How do you grip a surface that is covered in charges, yet has greasy side chains scattered among them? Charged groups give up water reluctantly, while hydrocarbon prefers to be buried. That is the problem on the RutC family protein HI_1627 from Haemophilus influenzae, where our site mixes glutamates, lysines and leucines across loops and a helix.

Here is the target: MTIQRILPSARLSEVSIHNNLAYFAGQVPELTIEQNAYEQTKEVLGLIDKLLAKIGSNKSNILTAQIFLADMKDYAQLNQAWDEWVDHVSPPSRATVEAKLADPHWKVEIVIIATC

And here is our starting nanobody: DVQLVESGGGLVQPGGSLRLSCAASGFDFEDYAMGWFRQAPGKEREFIGAIRDDGTYTYYADSEQGRFTISRDNSKNTLYLQMNSLRPEDTAVYYCAKLIRGTSLFRSEEGYDYWGQGTLVTVSS

Predicted complex (target, then binder):
């Protein structure tokens, strides 16, 4: 019984895989931290796509997405980026809530679980 | 063994151009944003700019906008810095660095976990 770790570091693994389920670390913006929530969401979704590809999966295999917004006023900008990106044939389950994030520059954080 | 090796430095006249390279090995280069810094004699390291893992976004320090261009070729595991209109005050050791994933600190040294040894650029008549 083995858990596969993808991109592990001292504090966390970007993805943990067990029984064909992939549990992702929360993804946050890196370089777009001075941009609006639309741009930050685009970066986060791009990071998610690259991690999915690394494990042989894709956005159609996402089971659930938990979205944290620093401010619910950004809900429309989040959805603009999301709607441009999501597989409209196979969209994941999704929840969006307001939360104070670990860095004040982050407007969005997304945690997914996907099959692989 | 993560390694970053800068090259392309040298002596150049004011107004000249130079292209620096940073060869990466020991990690999956395409998974990380990368940064360029420089250190002039007697000064602290100064952030120049950073580029996203897929090369689709670059951020430049305010002082460097317009003269320097950061690019990357993920198929060659190489990061580039194109420097134009060089001035004597650009004389420094230039470093590339690997960004820690999930950090907001890309403009400071603390955001980077691995560094090259640097390449010297001297701008002088």
């Amino acid at each position: 019984m083995t858990i596969q770790r993808i991109l592990p570091s001292a504090r966390l693994s970007e993805v943990s895989i067990h029984n064909n389920l992939a549990y992702f670390a929360g993804q946050v913006p890196e370089l777009t931290i001075e941009q609006n929530a639309y741009e930050q969401t685009k970066e986060v979704l791009g990071l998610i796509d690259k991690l999915l590809a690394k494990i042989g999966s894709n956005k159609s295999n996402i089971l659930t997405a938990q979205i944290f917004l620093a401010d619910m006023k950004d809900y429309a900008q989040l959805n603009q980026a999301w709607d441009e990106w999501v597989d409209h044939v196979s969209p994941p389950s999704r929840a969006t809530v307001e939360a104070k994030l670990a860095d004040p520059h982050w407007k969005v954080e997304i945690v997914i679980i996907a099959t692989c | 063994d993560v390694q970053l090796v800068e090259s392309g430095g040298g002596l150049v006249q004011p107004g000249g151009s130079l292209r620096l390279s940073c060869a990466a090995s020991g990690f999956d280069f395409e998974d990380y944003a990368m940064g360029w810094f420089r250190q002039a004699p007697g000064k602290e390291r100064e952030f120049i700019g950073a580029i996203r893992d897929d090369g689709t976004y670059t951020y430049y320090a305010d002082s460097e906008q317009g003269r320097f261009t950061i690019s990357r070729d993920n198929s060659k595991n190489t990061l580039y810095l194109q420097m134009n209109s060089l001035r004597p005050e650009d004389t420094a050791v230039y470093y590339c660095a690997k960004l820690i994933r999930g950090t907001s600190l890309f403009r400071s040294e603390e955001g980077y976990d691995y560094w090259g040894q640097g390449t010297l650029v001297t701008v002088s008549s």

Numbering is sequential along each chain. Every structure and binding effect here is a prediction model's presumably reasonable guess, and none is a measurement.

At the start, the binder's acidic CDR1 loop faces target K50 and K54. CDR2 reaches from that helix to the target loop around L31, and CDR3 meets the same loop along with target L7, E14 and D103.

## Round 1

We begin with Y to I at position 57 and R to Y at position 101. Binder Y57 rests on target L31 and hydrogen-bonds to Q35, while R101 lies against target L7 and forms a salt bridge with E14.

The result is a poorer predicted binder, so we keep the start. I57 touches target L31 and E43. Y101 still meets target L7 and E14, but has no charge to offer. Either lost polar contact could be responsible.

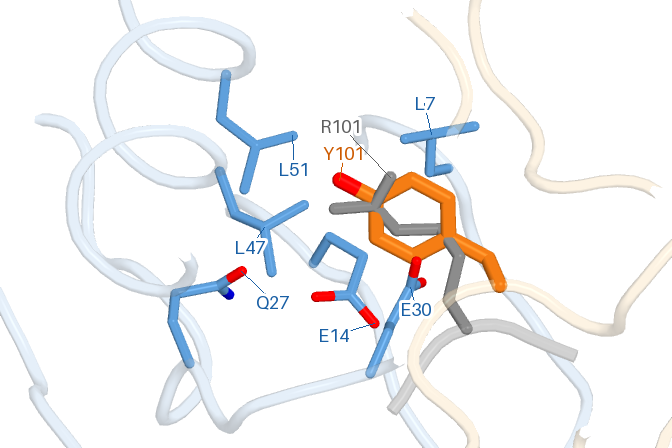
R to Y at position 101 near target L7 and E14, with the old side chain gray, the new one orange and target residues blue. These views use one predicted model apiece and draw its polar contacts as dashes; the text follows the consensus of the predictions, so the two can differ.

## Round 2

Next come E to D at position 30 and Y to F at position 57. Binder E30 has a backbone hydrogen bond to target K50, and Y57 contacts target L31 and Q35.

The predicted effect is slightly positive, making this the best design so far. D30 keeps the backbone bond, and F57 gives up target Q35 to lie on L31 and T32. The ring may matter more than its hydroxyl, though we cannot separate the mutations.

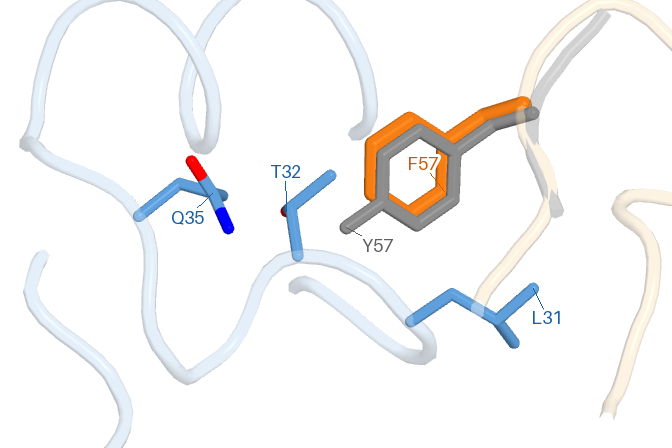
Y to F at position 57, with target L31, T32 and Q35.

## Round 3

Now take S to M at position 104. This serine sits against target I33 and hydrogen-bonds to D103.

The mutation is predicted to diminish binding greatly, and we drop it. Methionine touches target D103 and W106, but the hydrogen bond and I33 contact disappear, and binder L99 leaves target E30. This spot probably suits a small hydrogen-bond donor.

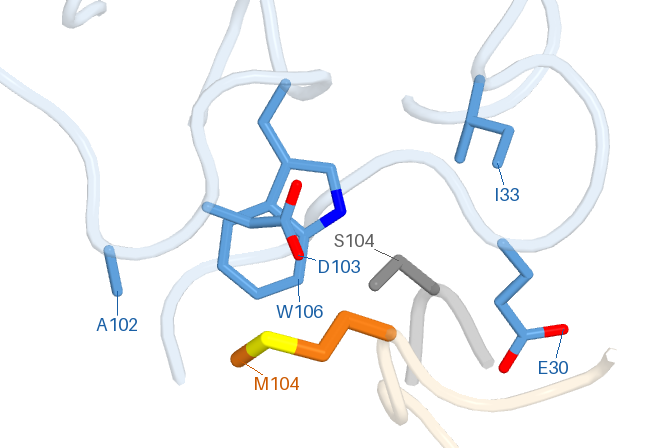
S to M at position 104, with target I33, D103 and W106.

## Round 4

We add two hydroxyls: F to Y at position 57 and F to Y at position 106. F57 covers target L31 and T32, and F106 covers target E30, L31 and I33.

The pair is predicted to be harmful, so both phenylalanines stay. Y57 regains the bond to target Q35 but leaves T32, Y106 leaves target E30, and binder Y59 loses its hold on target E34. Those losses may outweigh the new bond, but neither tyrosine can be blamed alone.

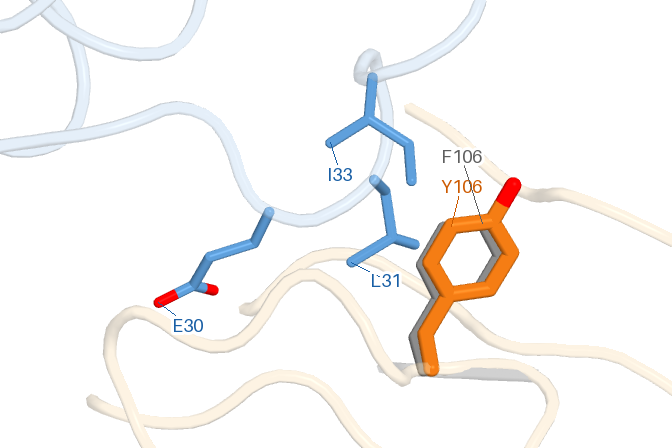
F to Y at position 106, with target E30, L31 and I33.

## Round 5

What about A to V at position 33? The alanine only grazes target E30 and L31.

Predicted binding is about the same, and we keep alanine. Valine does reach target L31, but binder A50 loses that contact, and packing on target T32 and E30 also slips. The extra bulk seems merely to redistribute contacts.

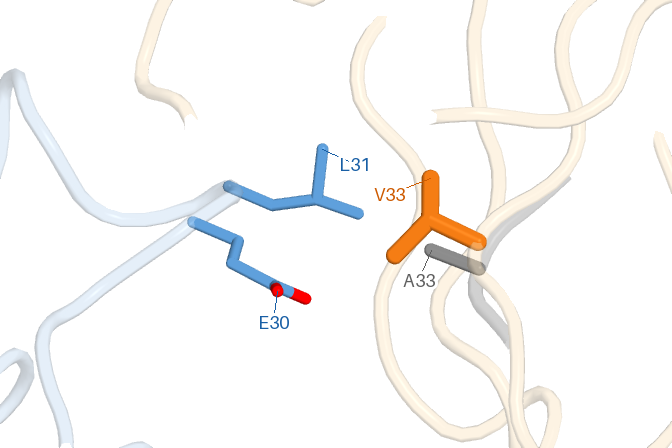
A to V at position 33, beside target E30 and L31.

## Round 6

Here we have R to V at position 52 and R to H at position 101. R52 leans on target E43, and R101 touches target L7 and pairs with E14.

This is a far poorer predicted binder, and we discard it. V52 meets target L31. H101 stays against target L7 and E14 without the salt bridge, and binder D53 loses its bridge to target K50. Histidine is mostly neutral, so, as in round 1, the missing charge at 101 is a suspect.

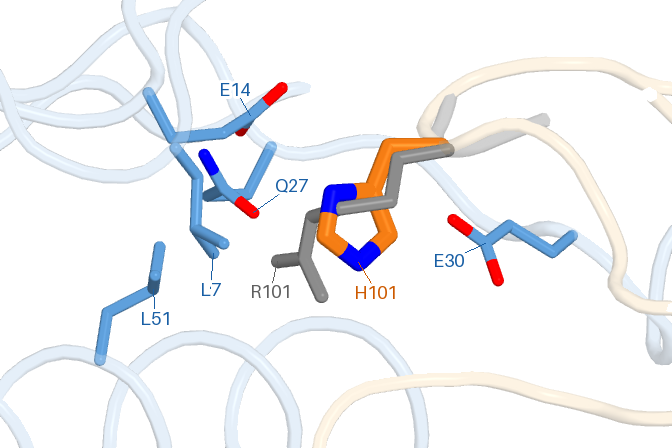
R to H at position 101, with target L7, E14 and Q27.

## Round 7

Consider D to L at position 53, where the aspartate forms a salt bridge with target K50.

Leucine is predicted to boost binding, and we carry it forward. It lies against target L47 and K50, while binder D30 and D31 now form salt bridges to that lysine, D30 giving up its backbone bond. Remember that lysine is a hydrocarbon stalk with a charged tip. Plausibly, leucine covers the stalk while CDR1 satisfies the tip.

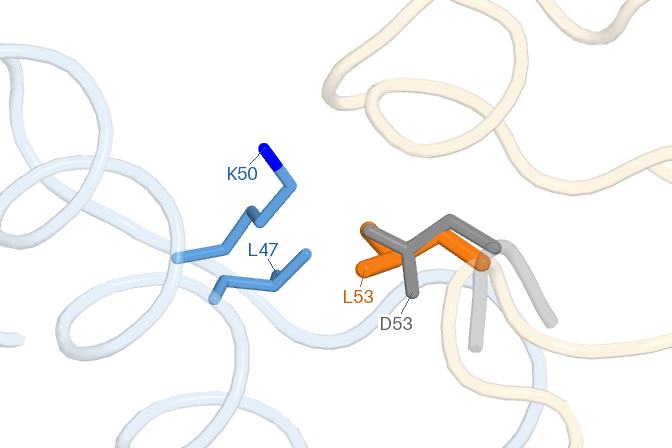
D to L at position 53, with target L47 and K50.

## Round 8

Three mutations arrive together: R to S at position 52, T to V at position 56, and E to P at position 109. In the best design so far, R52 has a salt bridge to target E43; the other two make no lasting contact.

We get a better predicted binder and keep all three. S52 just brushes target L31, and V56 and P109 stay off the target, but binder F57 now reaches target K42 and E43. Removing the long arginine may make room for the ring, although no variant isolates this.

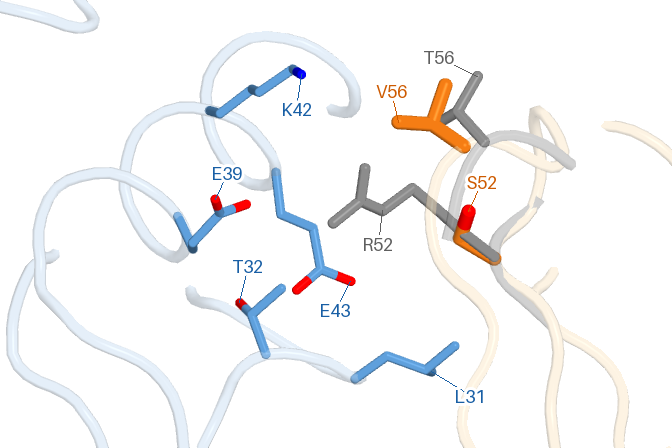
R to S at position 52 and T to V at position 56, with target L31, K42 and E43.

## Round 9

Next are A to M at position 50 and I to K at position 51. A50 sits against target L31, which I51 scarcely reaches.

The predicted effect is strongly negative, and neither is kept. The complex cannot be placed with confidence, so we have no contacts to read. Methionine might crowd target L31, or lysine might unsettle the nanobody's fold.

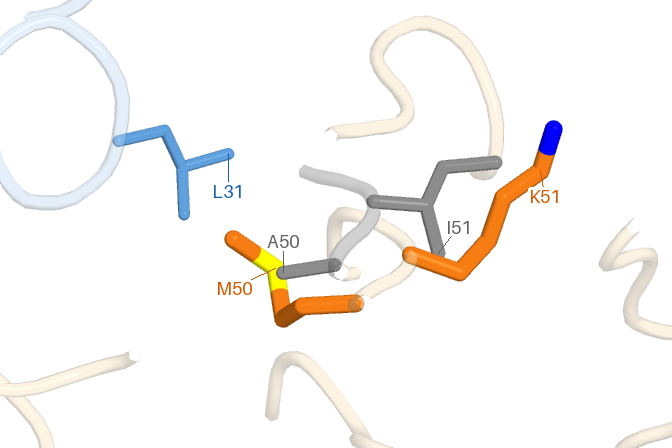
A to M at position 50 and I to K at position 51, near target L31.

## Round 10

We try V to T at position 56, F to Y at position 57, and T to I at position 58. Only F57 steadily touches the target, at L31, T32, K42 and E43.

Predicted binding hardly moves, so the best design so far stands. Y57 keeps those partners except K42, and its neighbours remain out of contact. The ring apparently does much the same job.

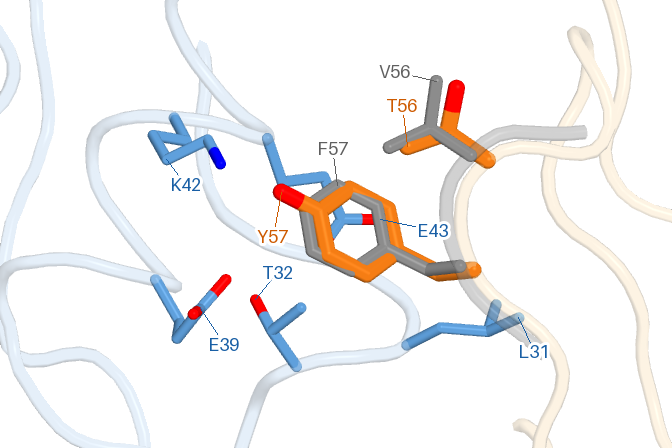
F to Y at position 57 and V to T at position 56, with target L31, T32, K42 and E43.

## Round 11

Now come Y to V at position 32 and L to N at position 99. Y32 skims target L7, and L99 rests on target E30.

Together they are predicted to diminish binding, and we leave them behind. V32 has no stable contact and N99 hardly reaches target E30, although binder F57 and F106 pick up target E39 and E30 respectively. Lost hydrophobic bulk at either position could explain it.

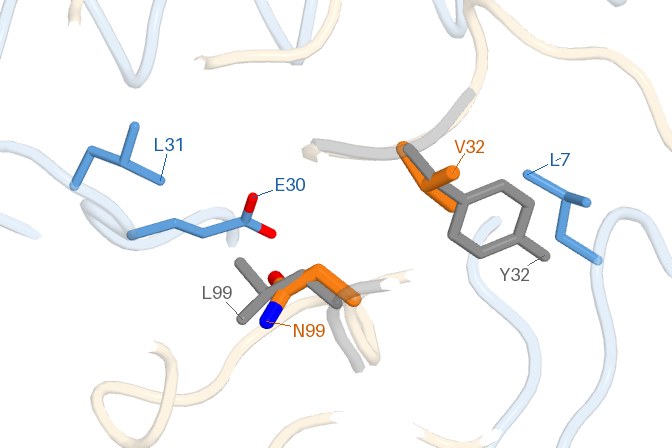
L to N at position 99 and Y to V at position 32, with target L7, E30 and L31.

## Round 12

Take T to I at position 58 and S to R at position 108. Neither original residue has a steady partner on the target.

The pair is predicted to be slightly helpful, and both go forward. The new side chains also stay clear, though binder R107 now nestles against its salt-bridge partner, target E34. The contacts offer little explanation beyond that.

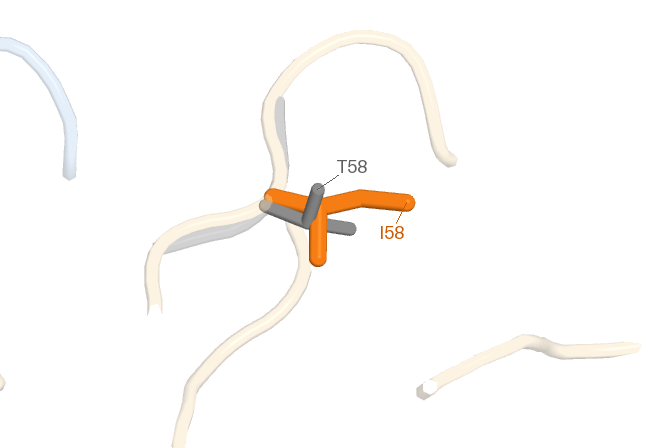
T to I at position 58, with no target residue near enough to draw.

## Round 13

We combine I to M at position 51, Y to H at position 59, and F to Y at position 106. I51 grazes target L31, Y59 now covers target L31, T32 and Q35, and F106 covers target L31 and I33.

The predicted effect is about neutral, and we adopt none. M51 still grazes, H59 hydrogen-bonds to the backbone of target L31, and Y106 to target E34. Reduced packing by binder positions 50, 59 and 107 may cancel those bonds.

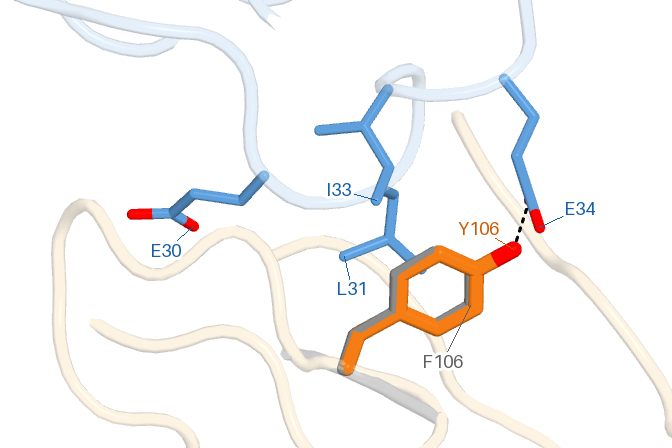
F to Y at position 106, with target L31, I33 and E34.

## Round 14

F to Y at position 106 returns, with R to L at position 108 and E to S at position 110. Only F106 is in steady contact, with target L31 and I33.

The set is predicted to be harmless but no help, so it is not kept. Y106 preserves the packing and again bonds to target E34, while the others stay away. An exposed hydrogen bond may only replace one with water.

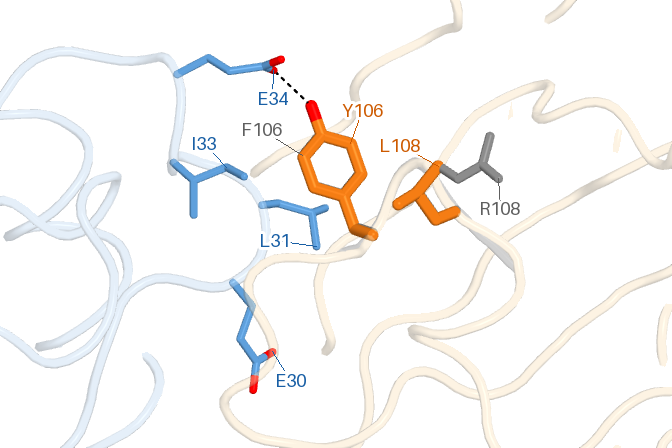
F to Y at position 106 and R to L at position 108, with target L31, I33 and E34.

## Round 15

Here are F to Y at position 57 and R to K at position 107. F57 spans target L31, T32, K42 and E43, and R107 pairs with target E34.

Predicted binding is essentially unchanged, and we keep the originals. K107 preserves the salt bridge, Y57 loses target K42, and binder Y59 loses its packing. Perhaps the charge at 107 matters more than its shape.

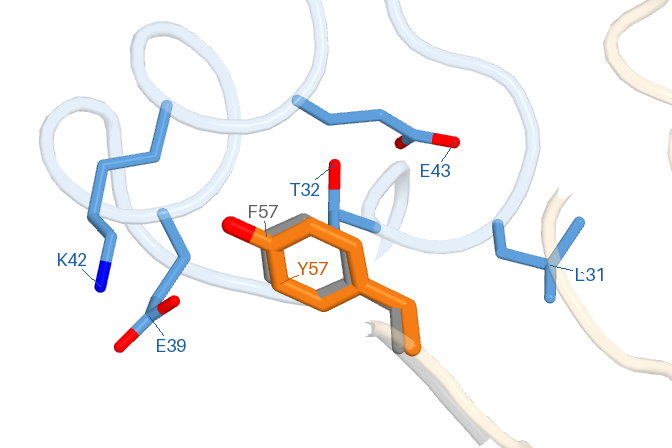
F to Y at position 57, with target L31, T32, K42 and E43.

## Round 16

Consider Y to L at position 59. The tyrosine lies across target L31, T32 and Q35.

This is neither a better nor a poorer predicted binder, so tyrosine stays. Leucine retains only target L31, which suggests that the ring's other contacts add little.

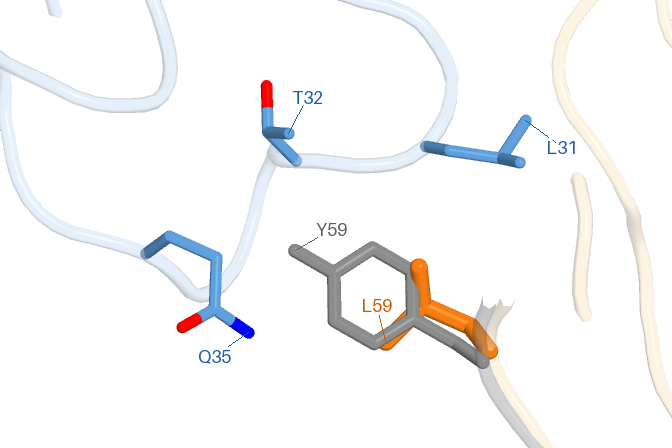
Y to L at position 59, with target L31, T32 and Q35.

## The design and its target

The overall best is the design from round 12, a far better predicted binder than the start, with a confidently modelled interface. It carries the new residues D30, S52, L53, V56, F57, I58, R108 and P109.

Its sequence is: DVQLVESGGGLVQPGGSLRLSCAASGFDFDDYAMGWFRQAPGKEREFIGAISLDGVFIYYADSEQGRFTISRDNSKNTLYLQMNSLRPEDTAVYYCAKLIRGTSLFRRPEGYDYWGQGTLVTVSS

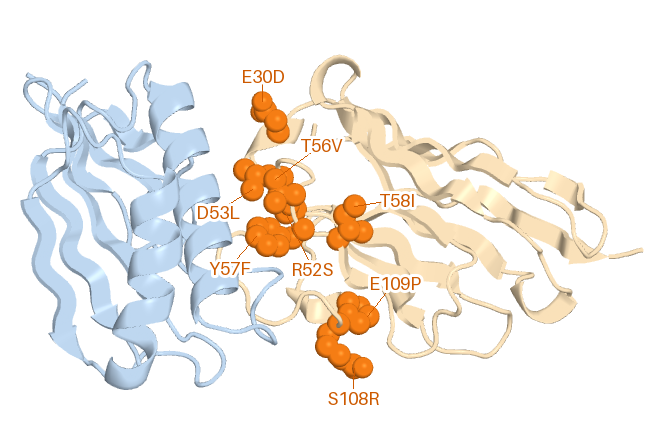
The final complex, with the target pale blue, the binder pale orange and side chains that differ from the start as orange spheres.

So what does this target want? The predictions favor hydrophobic cover for its exposed hydrocarbon: binder L53 on target L47 and K50, an aromatic ring at 57 spanning target L31 and the helix, and another at 106 on target L31 and I33. Around these they favor complementary charges, with binder acids at 28, 30 and 31 facing target K50 and K54, arginine at 101 facing target E14, and arginine or lysine at 107 facing target E34. Binder position 104 seems to need a small donor for target D103, while 59 is tolerant.

The predictions argue most directly against a long, greasy side chain at 104. From combined mutations, they more tentatively favor keeping binder 50 and 52 small, 51 and 99 hydrophobic, and 101 charged. And they give no reason to trade packing for extra hydrogen bonds.